# Design review: a nanobody against a DUF4783 domain-containing protein

The starting design was a 115-residue nanobody that sat against the β-strands of a DUF4783 domain-containing protein from Bacteroidota. Every structure, and every gain, loss or neutral effect described here, was computed rather than measured.

Target sequence: MAGPFEDVVAALKKGDVTALSKQLDKTVEINIGGRSNSYSKAQADIILKDFFEKNQVKSFELIHQGEAGGGSRFGVGKLVTSGGEFRLSFFLQKKGDVLVLNELRFESK

Starting design: QLQLVESGGGLVQAGGSMRLSCAASRNIAIYALGWHRQAPGKQRELVAKIVLTTADYADSVKGRFTISRDNTKNTVYLQMNSLKVEDTAVYYCAAGSWDSDFSYWGQGTQVTVSS

Predicted starting complex, target first:
């Protein structure tokens, strides 16, 4: 049965930024290239759209996942794009009965 | 912004043990975590680093120190056994990317090993 974590992974595999953005929390930490900023969901949508326009997804392979306090979950994977290969780390915070995506880290390699 | 606060330092006799803790202000699950130390008059040096479940240590502490993490408590630990006077230093907790320099640092906790 698919949940928010699996939906994030599926969105990443397809390069589906609209589907990915549906999972965002109202405040999201995004780190690209070592620069980390806190964004509203609306700002995060713009940042992610711009990133994936410049780095069109070719594949995403989930390498590691786990639990992180209070039912929250995290994943780490290899994101291969037209702009290069990234290690993508992401964190879904449990809020009540739902998981919401509130941190993404894009680390080029 | 990820904030890190060390605790557990103090005075200990040579041959003794001590455990340092580092409380993080939010999740640590997707970070590399480490302990560094700086002795008087010396440069800060990496002591231990953990990425996921893989730990690496400075040669000077291998077999004596153990880094661990508890993602459910957002806490990083350094277990220090068979302490030597040479281990006297300020110990810093750090967090960052898995394959680059640490970006977040604690204020440090003093460890003093007396003979």
């Amino acid at each position: 049965m698919a949940g928010p974590f699996e939906d994030v992974v599926a969105a990443l595999k397809k390069g589906d930024v609209t589907a990915l953005s549906k999972q965002l929390d109202k405040t999201v930490e995004i780190n690209i290239g070592g620069r980390s900023n806190s964004y509203s969901k609306a700002q995060a949508d713009i940042i992610l759209k711009d990133f994936f326009e410049k780095n069109q997804v070719k594949s995403f392979e989930l390498i590691h996942q786990g639990e992180a306090g209070g039912g929250s979950r995290f994943g780490v994977g290899k994101l291969v794009t037209s702009g290069g290969e990234f290690r993508l780390s992401f964190f879904l915070q449990k809020k009540g009965d739902v998981l919401v995506l509130n941190e993404l880290r894009f680390e080029s390699k | 912004q990820l904030q890190l606060v060390e605790s557990g330092g103090g005075l200990v006799q040579a041959g003794g043990s001590m455990r340092l803790s580092c409380a993080a202000s939010r999740n640590i699950a997707i970070y590399a975590l480490g302990w560094h130390r700086q002795a008087p008059g010396k440069q800060r040096e990496l002591v231990a680093k953990i990425v996921l479940t893989t730990a690496d240590y400075a040669d000077s502490v291998k077999g004596r120190f153990t880094i661990s993490r508890d993602n459910t408590k957002n806490t990083v630990y350094l277990q220090m056994n068979s302490l030597k006077v040479e281990d006297t230093a300020v110990y810093y907790c750090a967090a960052g990317s898995w394959d680059s320099d640490f970006s977040y640092w604690g204020q440090g906790t003093q460890v003093t090993v007396s003979s």

Numbering is sequential along each chain and follows no antibody scheme. CDR1 supplied much of the initial interface. Its Arg26, Asn27 and Tyr31 made polar contacts with target Glu103, while Ala29 and Ile30 rested on target Phe74. In CDR2, Leu52 lay against target His64 and Phe74. In CDR3, Ser97, Trp98 and Asp99 met target Glu107, Val76 and Arg87, respectively, and framework residues Asn71 and Thr72 touched target Ala68 and Gly69.

## Trial 1: L52F, T53D and D101E

Together, these substitutions were predicted to destabilize the complex severely. Of the three original binder residues, only Leu52 had made steady contact with the target. The variant could not be placed reliably, so the loss could not be assigned to the larger ring or to either acidic side chain.

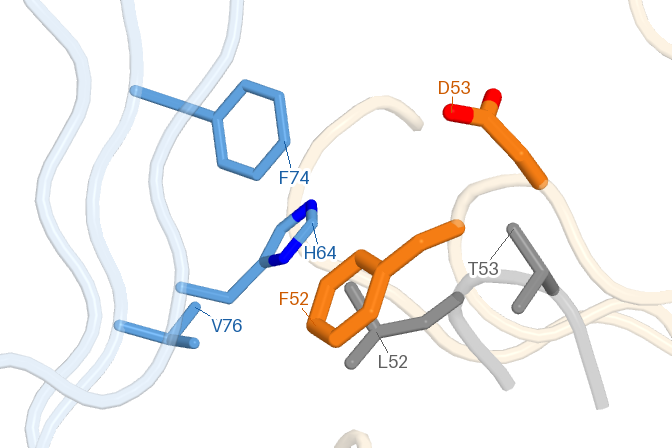
L52F and T53D near target His64, Phe74 and Val76, with old side chains gray, new ones orange and target residues blue. The close-ups each come from a single predicted structure, whose polar contacts are dashed; the discussion ignores those that don't recur across predictions.

## Trial 2: N27W

N27W was expected to enhance affinity and became the running best. Binder Asn27 had touched target Phe91 and hydrogen-bonded to Glu103. Tryptophan kept both interactions and added packing against target Asn102 and Glu103, probably because an indole offers a broad surface while still able to donate a hydrogen bond. Elsewhere, binder Arg26 gained a salt bridge to target Glu29, and the binder's Trp98 backbone replaced Ser97 as hydrogen-bond partner to target Glu107.

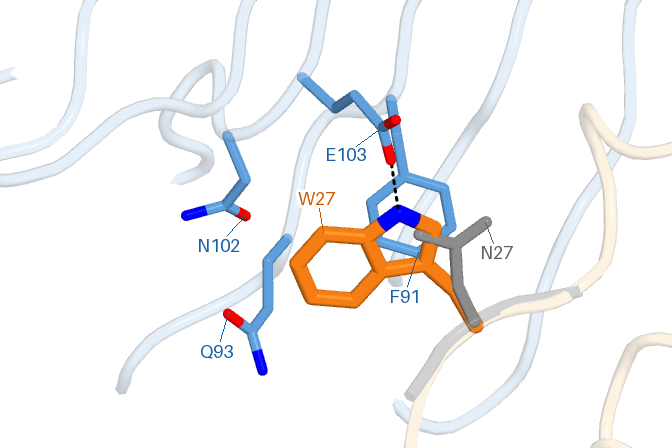
N27W beside target Phe91, Gln93, Asn102 and Glu103.

## Trial 3: L52F

Computed binding went down with L52F. Phenylalanine kept leucine's contact with target His64 and reached Val76 as well. However, binder Trp27 lost its hydrogen bond to target Glu103, and binder Ile30 traded Glu103 and Arg105 for Val76 and Phe91. The larger CDR2 residue may have been accommodated at the expense of CDR1's seating.

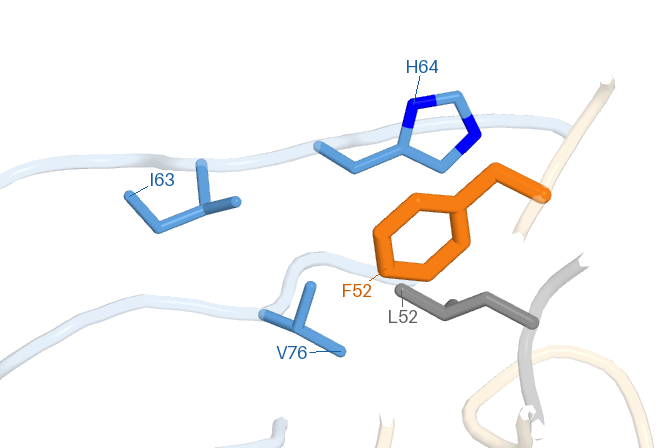
L52F with target Ile63, His64 and Val76.

## Trial 4: R26K

R26K was computed to be neutral and was not retained. Lysine formed the same salt bridges as arginine, to target Glu29 and Glu103, suggesting that either positive side chain suited this acidic pair.

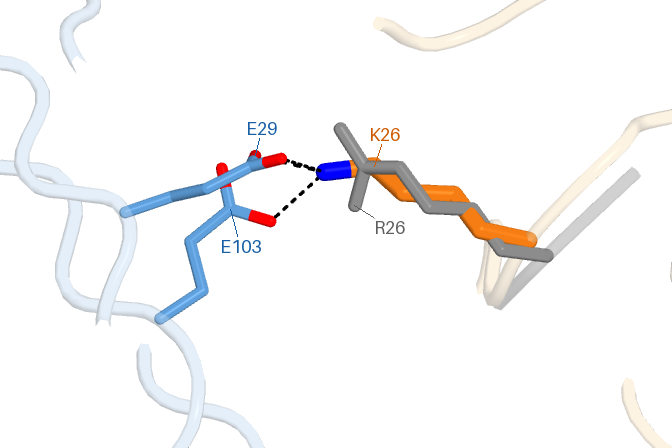
R26K next to target Glu29 and Glu103.

## Trial 5: I30F

The I30F variant was predicted to bind far more weakly. Binder Ile30 had nestled among target Phe74, Ser89, Phe90, Glu103 and Arg105, whereas phenylalanine gave no dependable binding geometry. A rigid ring was probably too large for so enclosed a position.

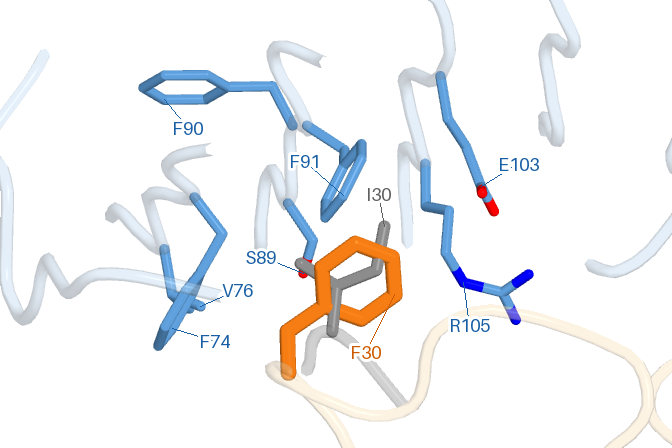
I30F among target Phe74, Val76, Ser89, Phe90, Phe91, Glu103 and Arg105.

## Trial 6: A29I

A29I was computed to be unfavorable. Isoleucine added target Phe91 to alanine's contact with Phe74, but binder Arg26 lost its salt bridge to target Glu29, and binder Trp98 its backbone hydrogen bond to Glu107. The extra bulk may have nudged the nanobody away from these partners.

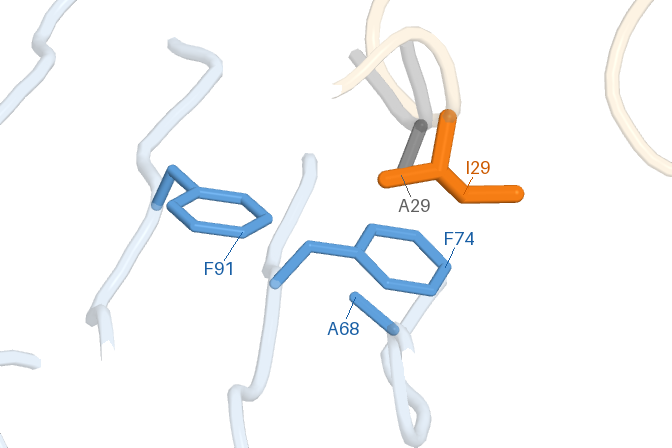
A29I near target Ala68, Phe74 and Phe91.

## Trial 7: Y31F

Y31F was expected to reduce affinity sharply. Binder Tyr31 had both lain against and hydrogen-bonded to target Glu103 and Arg105; with phenylalanine, the nanobody's placement became uncertain. Since only the hydroxyl was removed, its polar interactions were probably important.

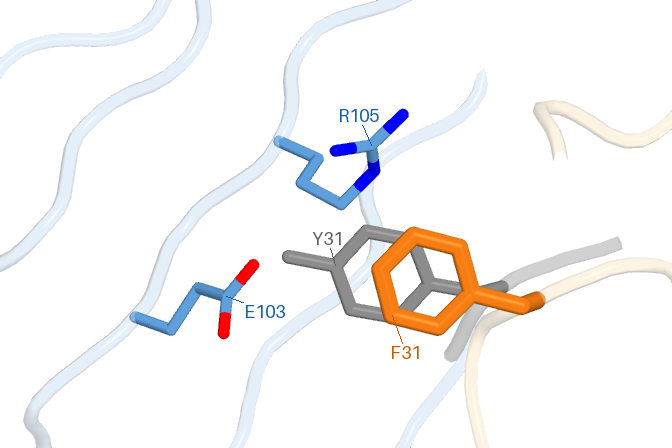
Y31F beside target Glu103 and Arg105.

## Trial 8: I30L

With I30L, computed binding fell steeply. Leucine touched the same target residues as isoleucine, yet binder Tyr31 lost its hold on target Glu103, and binder Trp98 lost its backbone bond to Glu107. The two side chains are isomers, so the position of the branch apparently mattered to how the surrounding interface settled.

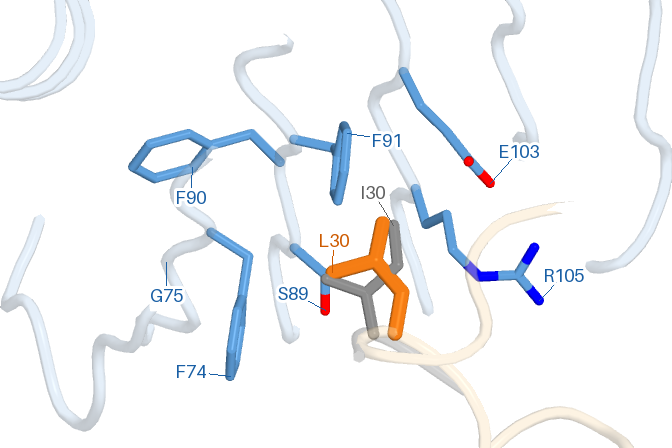
I30L among target Phe74, Ser89, Phe90, Glu103 and Arg105.

## Trial 9: A29Y

A29Y was predicted to destabilize the complex greatly. Alanine had fitted against target Phe74, but tyrosine yielded no reliable bound arrangement. As with isoleucine, a shortage of room was the likely cause.

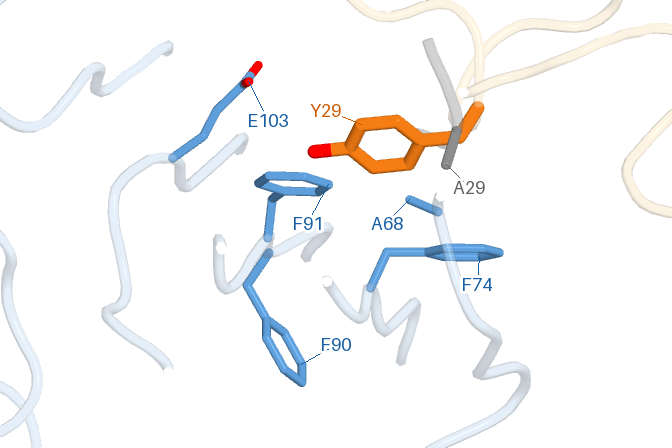
A29Y with target Ala68, Phe74, Phe90, Phe91 and Glu103.

## Trial 10: A32G, L52F and S100G

This variant was predicted to bind more tightly, and all three substitutions joined N27W in the running best. Binder Phe52 extended leucine's contact with target His64 to Ile63 and Val76. Binder Trp98 gained a hydrogen bond to target Ser89, although Tyr31 and Ser97 lost theirs to target Arg105.

Neither position 32 in CDR1 nor position 100 in CDR3 had steady target contact, before or after. Because L52F alone had been computed to be unfavorable, one or both glycines may have let the loops adjust around the ring, but their contributions were never separated.

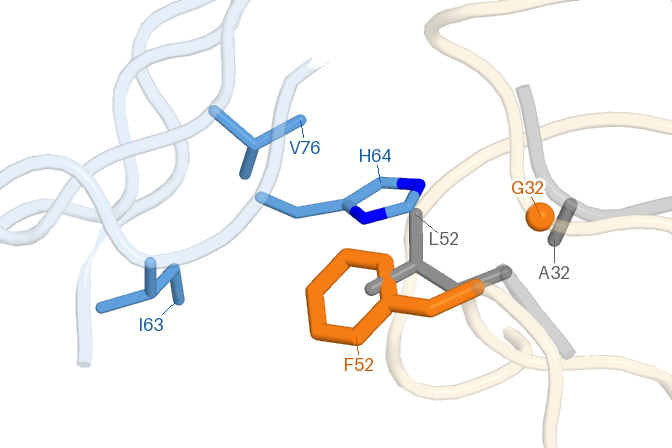
L52F and A32G, with target Ile63, His64 and Val76.

## Trial 11: G96Y

G96Y was computed to be highly unfavorable. Gly96 in CDR3 had only grazed target Arg105, and the tyrosine variant could not be positioned with confidence. The loop may have needed glycine's small size or its backbone freedom.

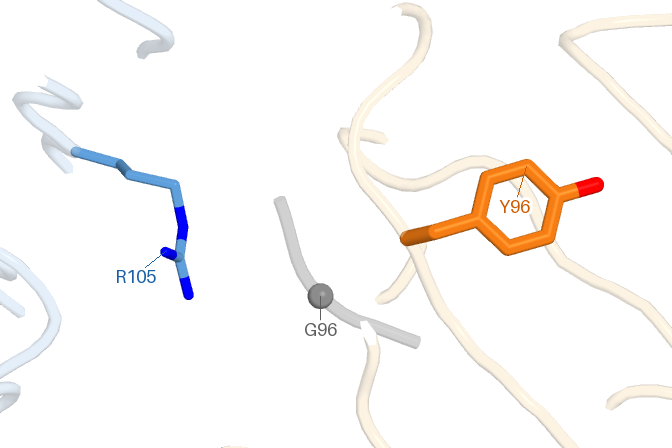
G96Y near target Arg105.

## Trial 12: R26K, W27V and F52L

These substitutions were expected to reduce affinity substantially. Binder Lys26 paired with target Glu29 but no longer with Glu103. Binder Val27 kept only target Phe91, and binder Leu52 only target His64. The interface thus thinned in both CDR1 and CDR2, and no single substitution could be blamed.

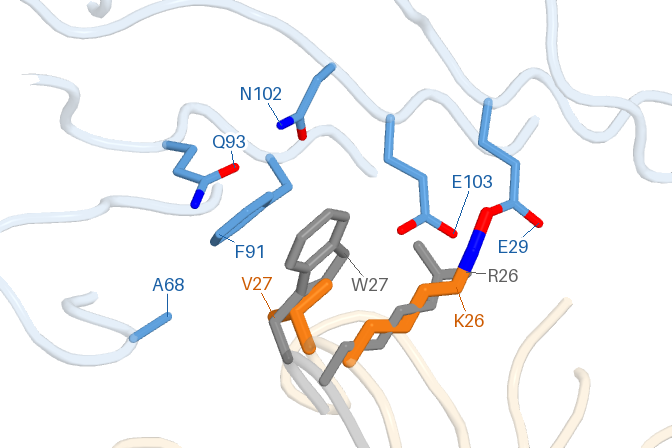
W27V and R26K near target Glu29, Phe91, Asn102 and Glu103.

## Trial 13: R26K

Applied alone to the newer running best, R26K left computed binding essentially unchanged, and arginine stayed. Both salt bridges, to target Glu29 and Glu103, survived. This suggested that the previous loss arose from the other two substitutions or from the combination.

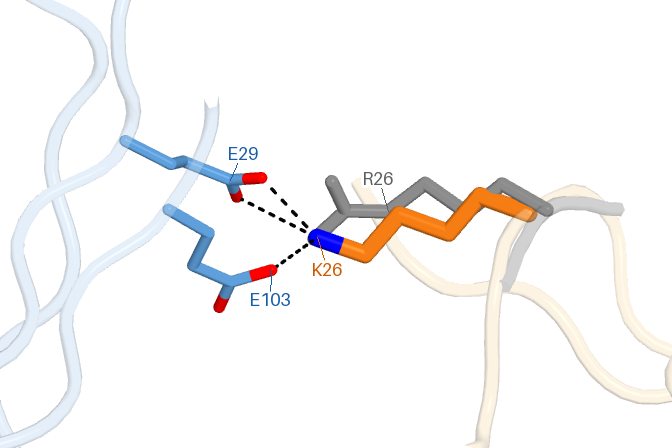
R26K with target Glu29 and Glu103.

## Trial 14: Y104L

The Y104L variant was predicted to bind more weakly. Tyr104 in CDR3 had merely brushed target Glu29 and Ser36, and leucine made no steady contact. Farther away, binder Phe52 lost target Ile63 and Val76, and binder Trp98 lost its bond to target Ser89. The tyrosine may therefore have helped indirectly, by supporting the loops.

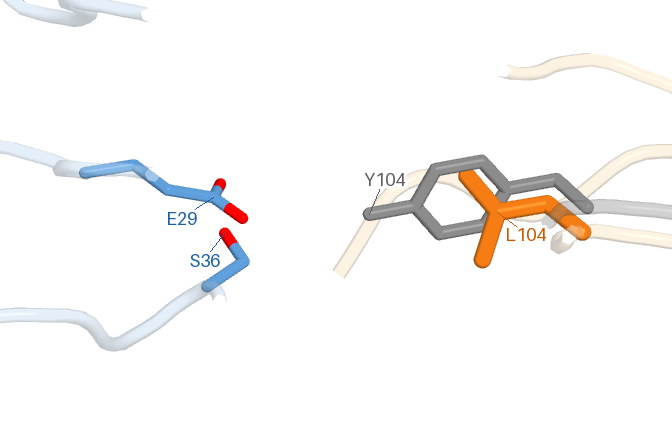
Y104L near target Glu29 and Ser36.

## Trial 15: A29M

Computed binding dropped sharply with A29M. Alanine's contact with target Phe74 gave way to a complex with no well-defined geometry. Even a flexible side chain was apparently too much to fit here.

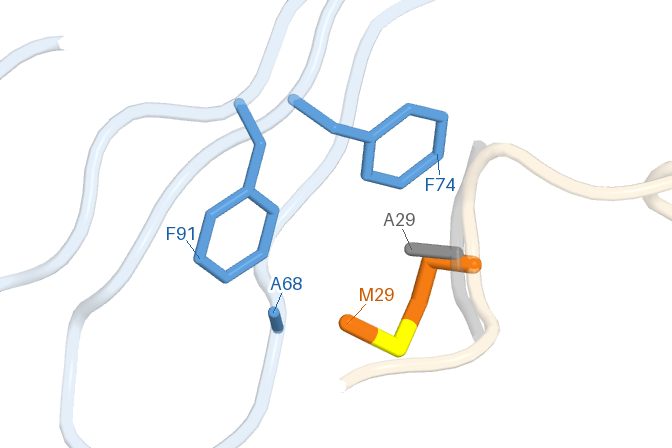
A29M beside target Ala68, Phe74 and Phe91.

## Trial 16: W27N, Y31L and T53G

The combination was predicted to destabilize the complex strongly. Binder Asn27 retained only target Phe91, and binder Leu31 only target Arg105, so both positions gave up their hydrogen bonds to Glu103. Position 53 had no steady contact in either form. The loss around target Glu103 was a plausible cause, consistent with the single substitutions at positions 27 and 31.

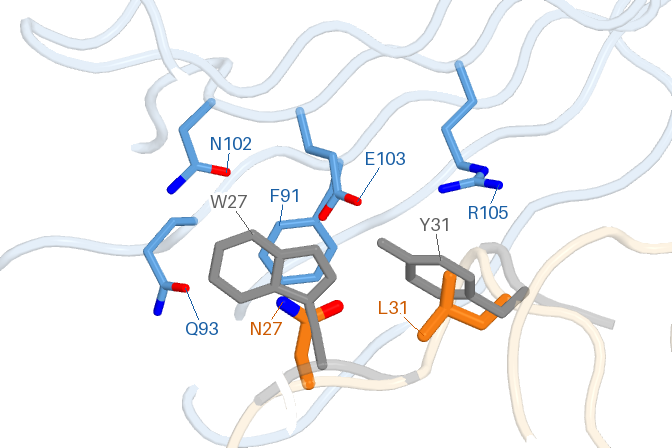
W27N and Y31L with target Phe91, Gln93, Asn102, Glu103 and Arg105.

## Trial 17: A55G

A55G was computed to be favorable and entered the running best. Neither residue at this CDR2 position made steady target contact. Binder Thr72 regained target Ala68, while binder Trp27 lost its packing against Glu103 but kept the hydrogen bond. These shifts did not explain the gain.

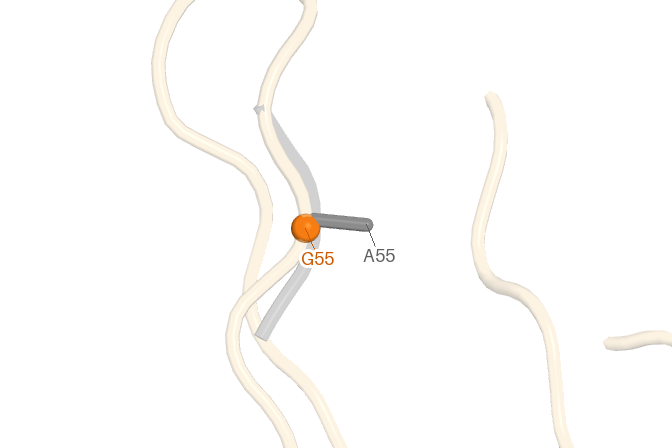
A55G, with no target residue close enough to be drawn.

## Trial 18: R26Y

R26Y was expected to leave affinity about the same and was not carried forward. Tyrosine replaced the salt bridges to target Glu29 and Glu103 with a hydrogen bond and packing against Glu103, and binder Tyr31 regained its bond to target Arg105. These contacts may have offset the lost charge.

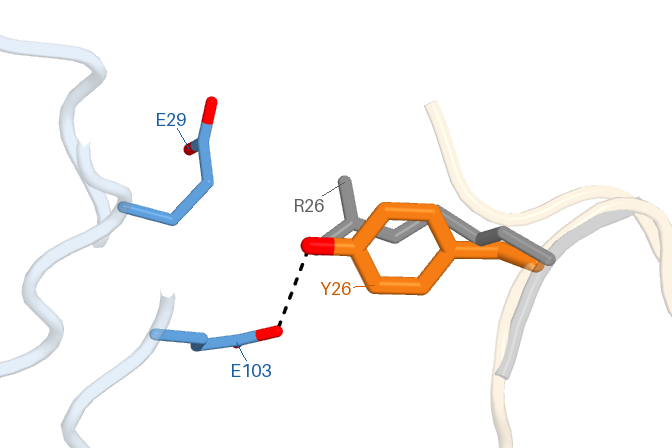
R26Y beside target Glu29 and Glu103.

## Trial 19: R26W, A29G and G96R

This variant was predicted to bind much more weakly. The substitutions removed the positive charge facing target Glu29 and Glu103, took away the methyl against target Phe74, and put a long cation at a position near target Arg105. Any of these could have contributed, and no trustworthy model of the complex emerged to distinguish them.

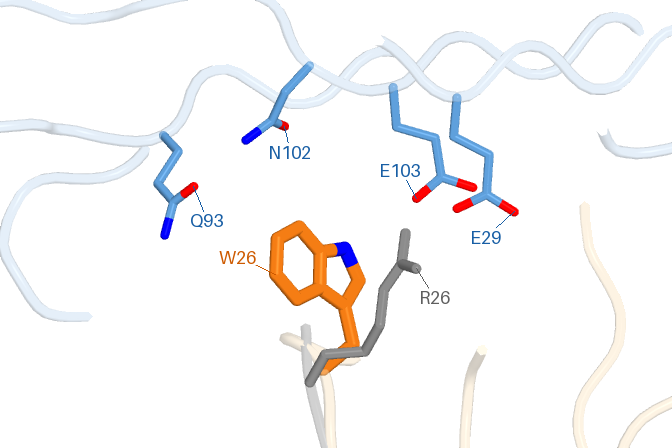
R26W laid onto the earlier design's pose, near target Glu29, Gln93, Asn102 and Glu103.

## The final design

The overall best came from trial 17 and carried N27W, A32G, L52F, A55G and S100G. It was predicted to bind far more tightly than the starting design, with a confidently modelled interface.

Final design: QLQLVESGGGLVQAGGSMRLSCAASRWIAIYGLGWHRQAPGKQRELVAKIVFTTGDYADSVKGRFTISRDNTKNTVYLQMNSLKVEDTAVYYCAAGSWDGDFSYWGQGTQVTVSS

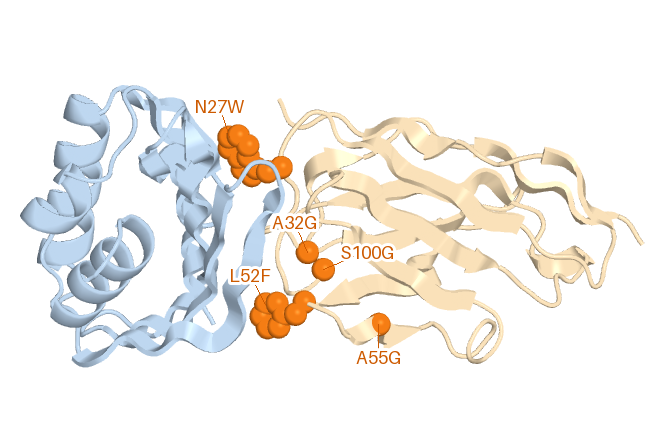
The final complex, with the target pale blue, the binder pale orange and side chains that differ from the start as orange spheres.

## What this target wants from a binder

The predictions favored a closely fitted CDR1 over target Phe74, Phe91, Glu103 and Arg105. On the binder, that meant a broad hydrogen-bonding aromatic at Trp27, a small side chain at Ala29, β-branching at Ile30 and a hydroxyl-bearing ring at Tyr31. Position 26 was more tolerant: arginine, lysine and tyrosine each engaged target Glu103 and fared similarly.

Beyond CDR1, the predictions favored binder Phe52 against target Ile63, His64 and Val76, but only when it arrived with Gly32 and Gly100. Binder Gly55 helped for reasons that remained unclear. Binder Trp98 contacted target Val76, Arg87, Ser89 and Glu107, while binder Asp99 ended up near the like charge of Glu107; neither was varied, so their best chemistry remained untested.

The predictions argued against enlarging binder Ala29 or Gly96, reshaping Ile30, removing the Tyr31 hydroxyl or replacing Tyr104 with leucine. An added local contact tended not to pay when it cost CDR1 its polar contacts with target Glu29 or Glu103.